Mutating a nanobody against an actinomycete transcription initiation protein

The starting design is a nanobody with no well-defined seat on its target, a transcription initiation protein from Actinomycetes, or possibly one domain of it. All structures here are modeled, and the binding outcomes are predicted from them rather than measured.

Target: MPKFLISFPSSAMAGLGEDLEAAAVDSHAVVLDAKRAGVWVFGGAIDESFPPVLVEEDRAVTRGTYPETANIEGGYAIIDAPTFEEALSWAARIAKACRCPQELRVFHDDPQA

Starting binder: DVQLVESGGGLVQPGGSLRLSCAASGFTFSDYIMSWFRQAPGKEREFIGAIGGRSGSTYYAVSEKGRFTISRDNSKNTLYLQMNSLRPEDTAVYYCAAVHLNPFSFLADEYDYWGQGTLVTVSS

In silico complex, binder last:
């Protein structure tokens, strides 16, 4: 079954103010529906209290990121869905609950020729 | 020491009403999203609805539209479930659960604390 990545950056929620708690309640409920439907693999938000690090093959650690990924803090979910259309439906439900558009990406299931 | 203790379950006739309570201790109640679940014999645990810690914002599962009302009293650290127009299929053990309200609540898939449950039997 293909896996999909659903995500939004923390900045997409910056303007919610008092709606933030309602969005949290709604998004948590959508997660529970996804678990009941058997499509939920994992979800959560990146813990911004842990600065990102680059780890080398010898376990040497340097604070920082690749330039392209300097600003990826936000909410992330992985789902198993049988089709792209089903994944779209779940992403739309999460977008409504979180009050912001969701980015939808597909993980490679099988290397393409 | 965190505790969630449900009460108010019992035997009720079809069409009747019942109010469940969940008394919370050991954590800052207003910082937690509180939820009700139920589990009928031989079934998986079913989400009923949730209520936010400070705003009182509520969400209900589609199947429970209009019959159940979730409320909370932060001054008493108590969560409530008012159930009306009860049917035999509402027979279940009812649980309360708590999850911390924070930026990490979005897309979170687990609850931090669960109660032991209270039995509701709807039978003529």
């Amino acid at each position: 079954m293909p896996k999909f990545l659903i995500s939004f950056p923390s900045s997409a929620m910056a303007g919610l103010g008092e709606d933030l708690e309602a969005a949290a309640v709604d998004s948590h409920a959508v997660v529970l529906d996804a678990k009941r439907a058997g499509v939920w693999v994992f979800g959560g938000a990146i813990d911004e209290s842990f600065p990102p690090v680059l780890v080398e093959e010898d376990r040497a650690v340097t604070r920082g990121t690749y330039p392209e990924t300097a600003n990826i803090e936000g909410g992330y979910a992985i789902i198993d869905a049988p089709t792209f259309e089903e994944a779209l439906s779940w992403a739309a439900r999460i977008a409504k609950a979180c009050r912001c558009p969701q980015e939808l990406r597909v993980f490679h299931d099988d290397p393409q020729a | 020491d965190v505790q969630l203790v449900e009460s108010g379950g019992g035997l009720v006739q079809p069409g009747g009403s019942l109010r469940l309570s969940c008394a919370a201790s050991g954590f800052t109640f207003s910082d937690y999203i509180m939820s009700w679940f139920r589990q009928a014999p031989g079934k998986e645990r079913e989400f009923i609805g949730a209520i936010g810690g400070r705003s009182g914002s509520t969400y209900y599962a589609v199947s429970e539209k209009g019959r159940f009302t979730i409320s909370r009293d932060n001054s008493k650290n108590t969560l409530y479930l008012q159930m009306n127009s009860l049917r035999p299929e509402d027979t279940a053990v009812y649980y309360c659960a708590a999850v911390h309200l924070n930026p990490f609540s979005f897309l979170a898939d687990e609850y931090d604390y669960w109660g032991q449950g209270t039995l509701v039997t709807v039978s003529s």

Numbering runs sequentially along each chain, not by an antibody scheme.

The first mutant has tyrosine in place of Leu101 and asparagine in place of Leu107, both in the binder's CDR3, and is predicted to bind more weakly than the start. Neither design settles into a clear position, so contacts cannot say why.

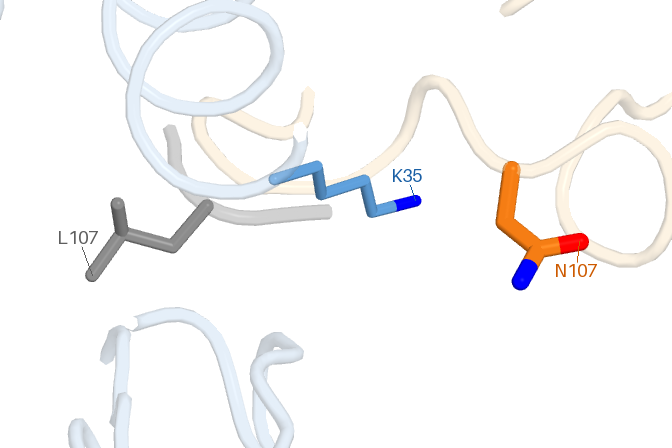
Asparagine (orange) in place of Leu107 (gray) near target Lys35 (blue), with the old binder superposed on the new pose. Throughout, dashed lines are the polar contacts of just the one model drawn; the description keeps to bonds found in a majority of the models.

With aspartate in place of Gly53 in CDR2 and tyrosine in place of Phe106 in CDR3, the binder is expected to bind worse. Its placement is still uncertain, and the start remains the working design.

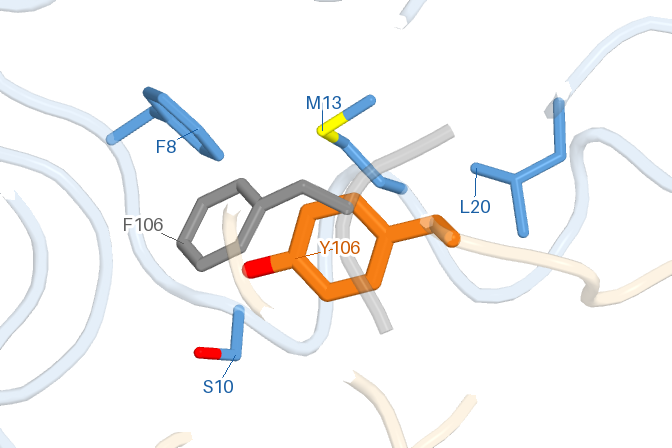
Tyrosine in place of Phe106 near target Phe8, Met13 and Leu20, with the old binder superposed on the new pose.

The binder bearing serine in place of Arg54 and leucine in place of Ser55 outperforms the start in predicted binding. A defined pose emerges, with both CDR2 residues making backbone hydrogen bonds to target Glu21. The Ser54 hydroxyl also bonds to it, and Leu55 lies against target Glu18 and Glu21. A loop cupping the carboxylate apparently serves better than a long, flexible arginine, though the mutations share the credit. Both are carried forward.

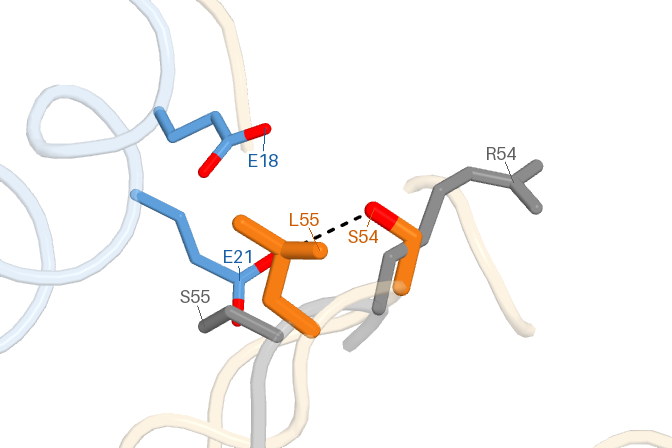
Serine in place of Arg54 and leucine in place of Ser55, beside target Glu18 and Glu21.

Putting tyrosine in place of Gly53, isoleucine in place of Thr58 and leucine in place of Phe104 in the binder disfavors modeled binding. Tyr53 makes a backbone hydrogen bond to target Glu21, but Ile58 finds no lasting partner, and position 104 trades target Ala45 and Glu48 for Ser10, perhaps a poorer resting place.

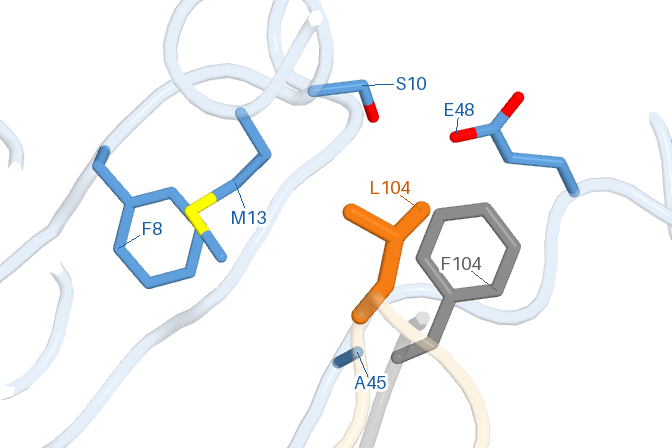
Leucine in place of Phe104, with target Ser10, Ala45 and Glu48.

Introduced into the working design, asparagine in place of Tyr59, glutamate in place of Leu101 and tryptophan in place of Phe106 are a predicted improvement. Asn59 adds a hydrogen bond to target Asp26. The larger ring at 106 keeps target Met13, Leu20, Ala23, Ala24 and Cys98, gives up Phe8 and reaches Leu16 and Ser27, plausibly filling this mostly nonpolar pocket better. Glu101 sits near the like charge of target Glu21 and may simply be tolerated. Hydrogen bonding to target His28 passes from binder Ala108 and Tyr111 to the Ser105 backbone. All three mutations stay.

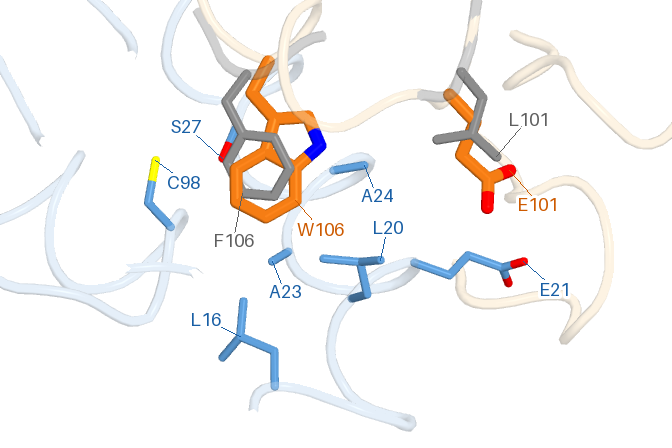
Tryptophan in place of Phe106 and glutamate in place of Leu101, with target Leu16, Leu20, Glu21 and Ser27.

The next mutant takes aspartate in place of Glu101, arginine in place of Phe104 and alanine in place of Ser105, and is by far the weaker binder in prediction. Phe104 had rested on target Ala45 and Ser105 had bonded to target His28. Now no reliable pose remains, and the blame cannot be apportioned.

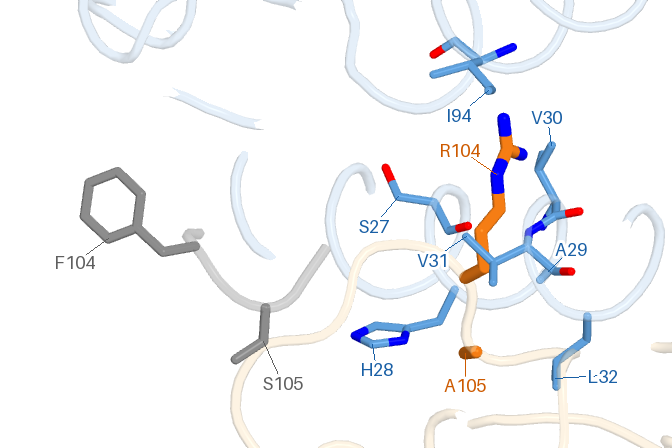
Arginine in place of Phe104 and alanine in place of Ser105, superposed on the earlier pose near target Ser27, His28 and Val31.

Against the working design, the mutant with histidine in place of Gly56 and leucine in place of Pro103 is computed to bind more weakly. These positions keep their respective target partners, Glu21 and Met13, but the Ser54 side chain lets go of target Glu21, Ser105 of target His28 and Trp106 of target Leu16. Although binder Tyr111 regains His28, the glycine or proline may be needed for loop shape.

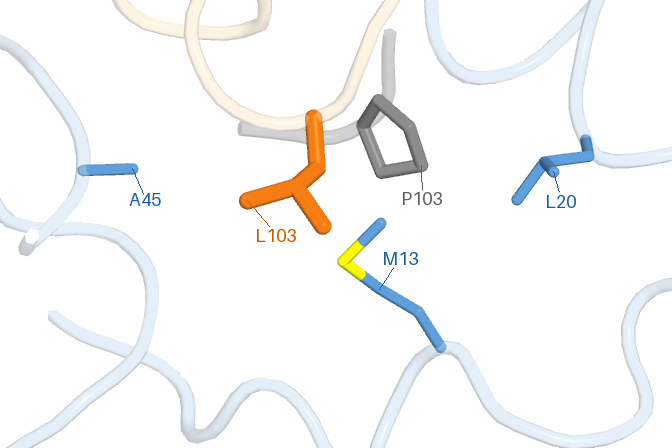
Leucine in place of Pro103, near target Met13, Leu20 and Ala45.

With arginine in place of Ser105 and serine in place of Ala108, the binder is expected to bind better. The contacts don't explain it: Arg105 keeps the backbone bond to target His28, Ser108 only grazes the surface, and binder Asp109 loses hydrogen bonds to target Lys35 and Trp40. This becomes the working design.

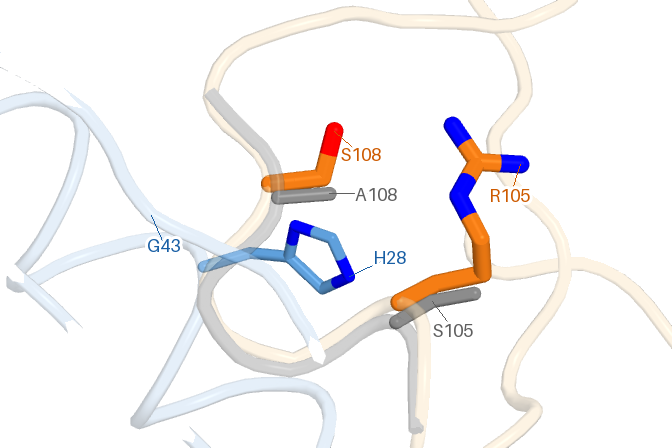
Arginine in place of Ser105 and serine in place of Ala108, near target His28 and Gly43.

The binder bearing histidine in place of Thr58, aspartate in place of Pro103 and serine in place of Trp106 falls far short of the working design in predicted binding. It has no settled pose. Likely causes are that serine cannot fill the tryptophan's pocket and that aspartate brings charge to where proline met target Met13.

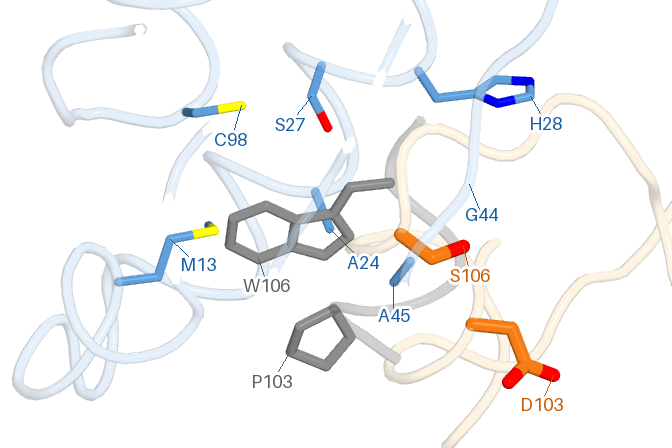
Serine in place of Trp106 and aspartate in place of Pro103, with target Met13, Ala24 and Cys98.

Within CDR3, leucine in place of Phe104, serine in place of Arg105 and phenylalanine in place of Trp106 together disfavor modeled binding. Leu104 rests on target Ala45, and new backbone bonds reach target Ser27, His28 and Gly44, but the smaller ring at 106 loses target Leu16. That loss, or the missing arginine, may outweigh the gains.

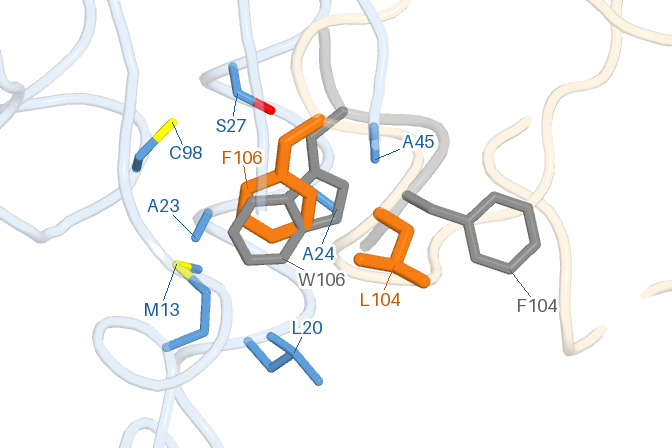
Phenylalanine in place of Trp106 and leucine in place of Phe104, with target Met13, Leu20, Ser27 and Ala45.

Introduced into the binder, tyrosine in place of Leu55 and isoleucine in place of Glu101 are a large predicted setback. Tyr55 keeps leucine's contacts and Ile101 removes the like charge beside target Glu21, yet binder Ser57 loses its side-chain hydrogen bond and packing there. A disturbed CDR2 grip may be part of the cost.

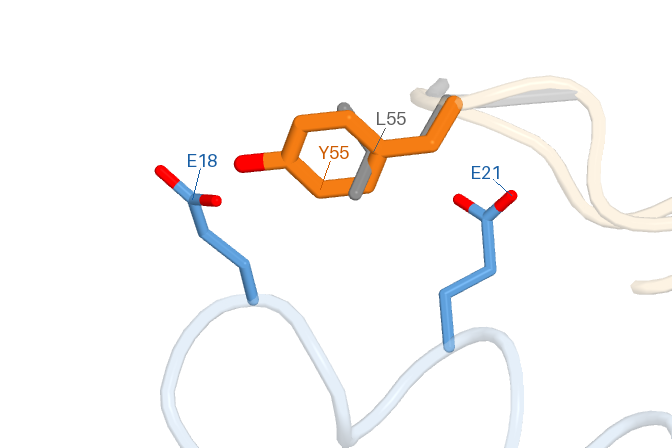
Tyrosine in place of Leu55, beside target Glu18 and Glu21.

Built from the same working design, the mutant with tyrosine in place of Gly56 and histidine in place of Leu107 is predicted to be much the weaker binder. The contacts show no obvious loss. Tyr56 keeps its backbone bond to target Glu21, while His107 retains target Phe8, Gly43, Gly75 and Tyr76 and adds Gly44 and Ala77. Burying a polar ring against these strands, or losing glycine's flexibility, could be responsible.

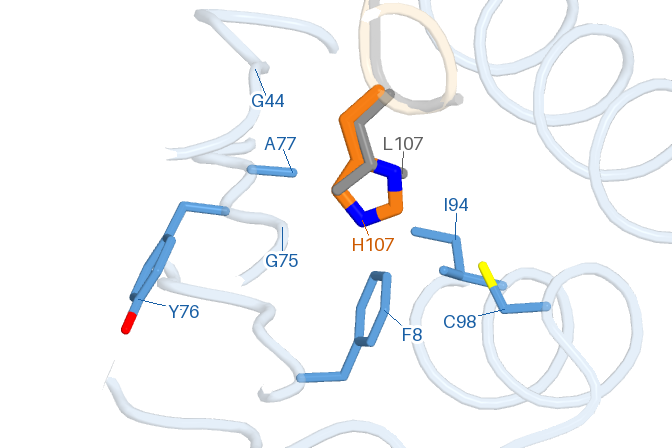
Histidine in place of Leu107, with target Phe8, Gly44, Tyr76 and Ala77.

The mutant with tyrosine in place of Ile33 in CDR1 and valine in place of Leu107 is computed to bind far more weakly. Its pose becomes uncertain. Tyrosine may crowd the target helix where Ile33 met Ala24 and Val25, and valine may be too short to reach the strands.

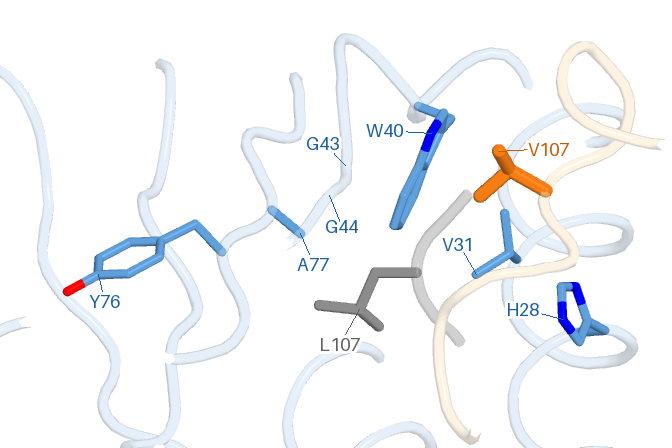
Valine in place of Leu107, superposed on the earlier pose near target Gly43, Gly44 and Tyr76.

With methionine in place of Ala50 in CDR2 and isoleucine in place of Trp106, the binder is expected to bind worse. Met50 gains packing along target Val25, His28 and Ala29, but Ile106, while reaching target Phe8, abandons Leu16, Leu20, Ala23 and Ala24. Binder Pro103 also leaves target Met13. An underfilled pocket seems the likely cost.

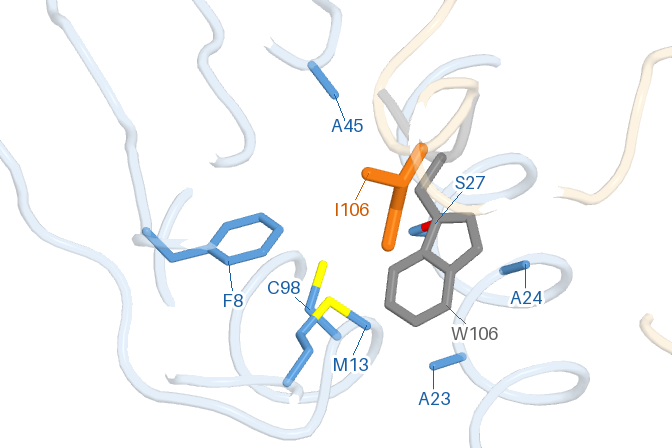
Isoleucine in place of Trp106, with target Phe8, Met13, Ser27 and Cys98.

The binder bearing valine in place of Leu55 and phenylalanine in place of Trp106 underperforms the working design in prediction. Here phenylalanine touches all of tryptophan's partners, whereas Val55 keeps its backbone bond but no longer lies against target Glu18 and Glu21. Either reduction in size could contribute.

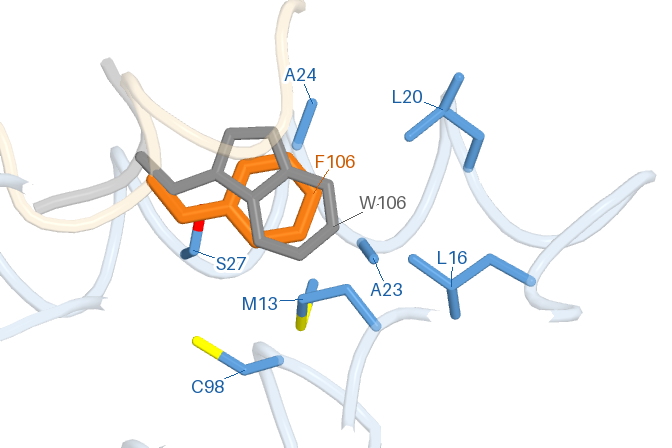
Phenylalanine in place of Trp106, with target Met13, Leu16, Leu20 and Ser27.

Putting tyrosine in place of Leu55 and lysine in place of Trp106 in the binder strongly disfavors modeled binding. Tyr55 again preserves leucine's contacts, while Lys106 loses packing with target Leu16, Ala23, Ser27 and Cys98. A charged chain probably suits this pocket poorly, although both mutants carrying Tyr55 fare badly, so it may share the blame.

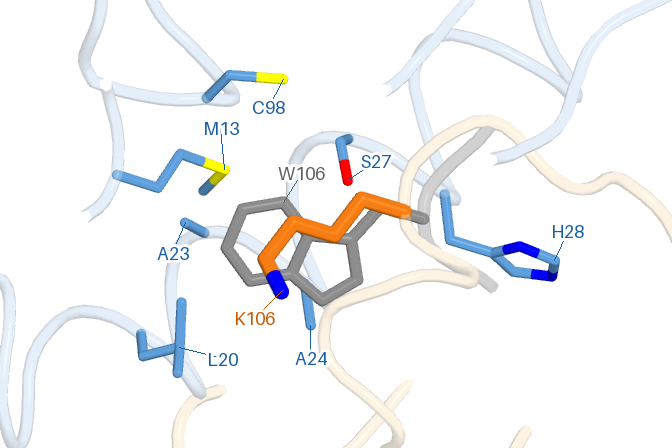
Lysine in place of Trp106, with target Met13, Leu20, Ala24 and Ser27.

The best design overall is therefore the working design with Ser54, Leu55, Asn59, Glu101, Arg105, Trp106 and Ser108. It has a well-defined modeled interface and is predicted to bind far better than the start.

Final binder: DVQLVESGGGLVQPGGSLRLSCAASGFTFSDYIMSWFRQAPGKEREFIGAIGGSLGSTNYAVSEKGRFTISRDNSKNTLYLQMNSLRPEDTAVYYCAAVHENPFRWLSDEYDYWGQGTLVTVSS

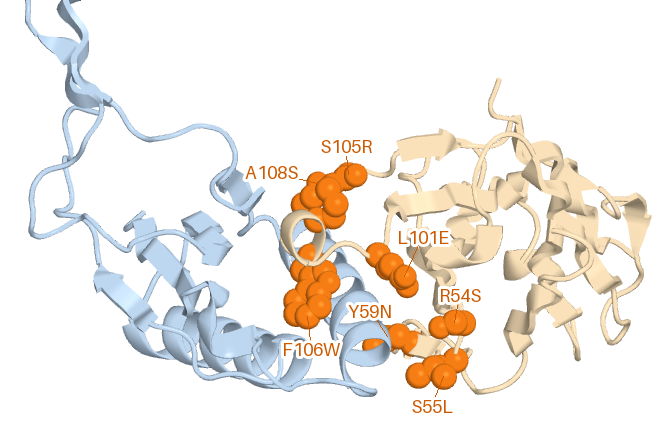
The whole final complex, with the target pale blue, the binder pale orange and side chains that differ from the start as orange spheres.

Against this target, the predictions favor a polar grip from CDR2 combined with hydrophobic anchors from CDR3. Binder residues 53 to 57 surround target Glu21 with hydrogen bonds, doing best with glycines at 53 and 56, serines at 54 and 57 and leucine at 55, while Asn59 reaches target Asp26. In CDR3, tryptophan at 106 suits the pocket around target Met13, Leu20 and Cys98, with Pro103 alongside, and leucine at 107 suits the strands. Binder Ile33, Phe37 and Phe47 cover the target helix from Ala24 to Leu32, the Arg105 backbone holds target His28, and Asp109 forms a salt bridge with target Lys35.

Because every mutation comes with others, these preferences remain inferences. The predictions argue against smaller or charged side chains at 106, polar or shorter ones at 107, bulky rings at 33, 53, 55 or 56, and replacing Pro103. Extra hydrogen bonds elsewhere do not rescue the mutants that give up Trp106 or Leu107.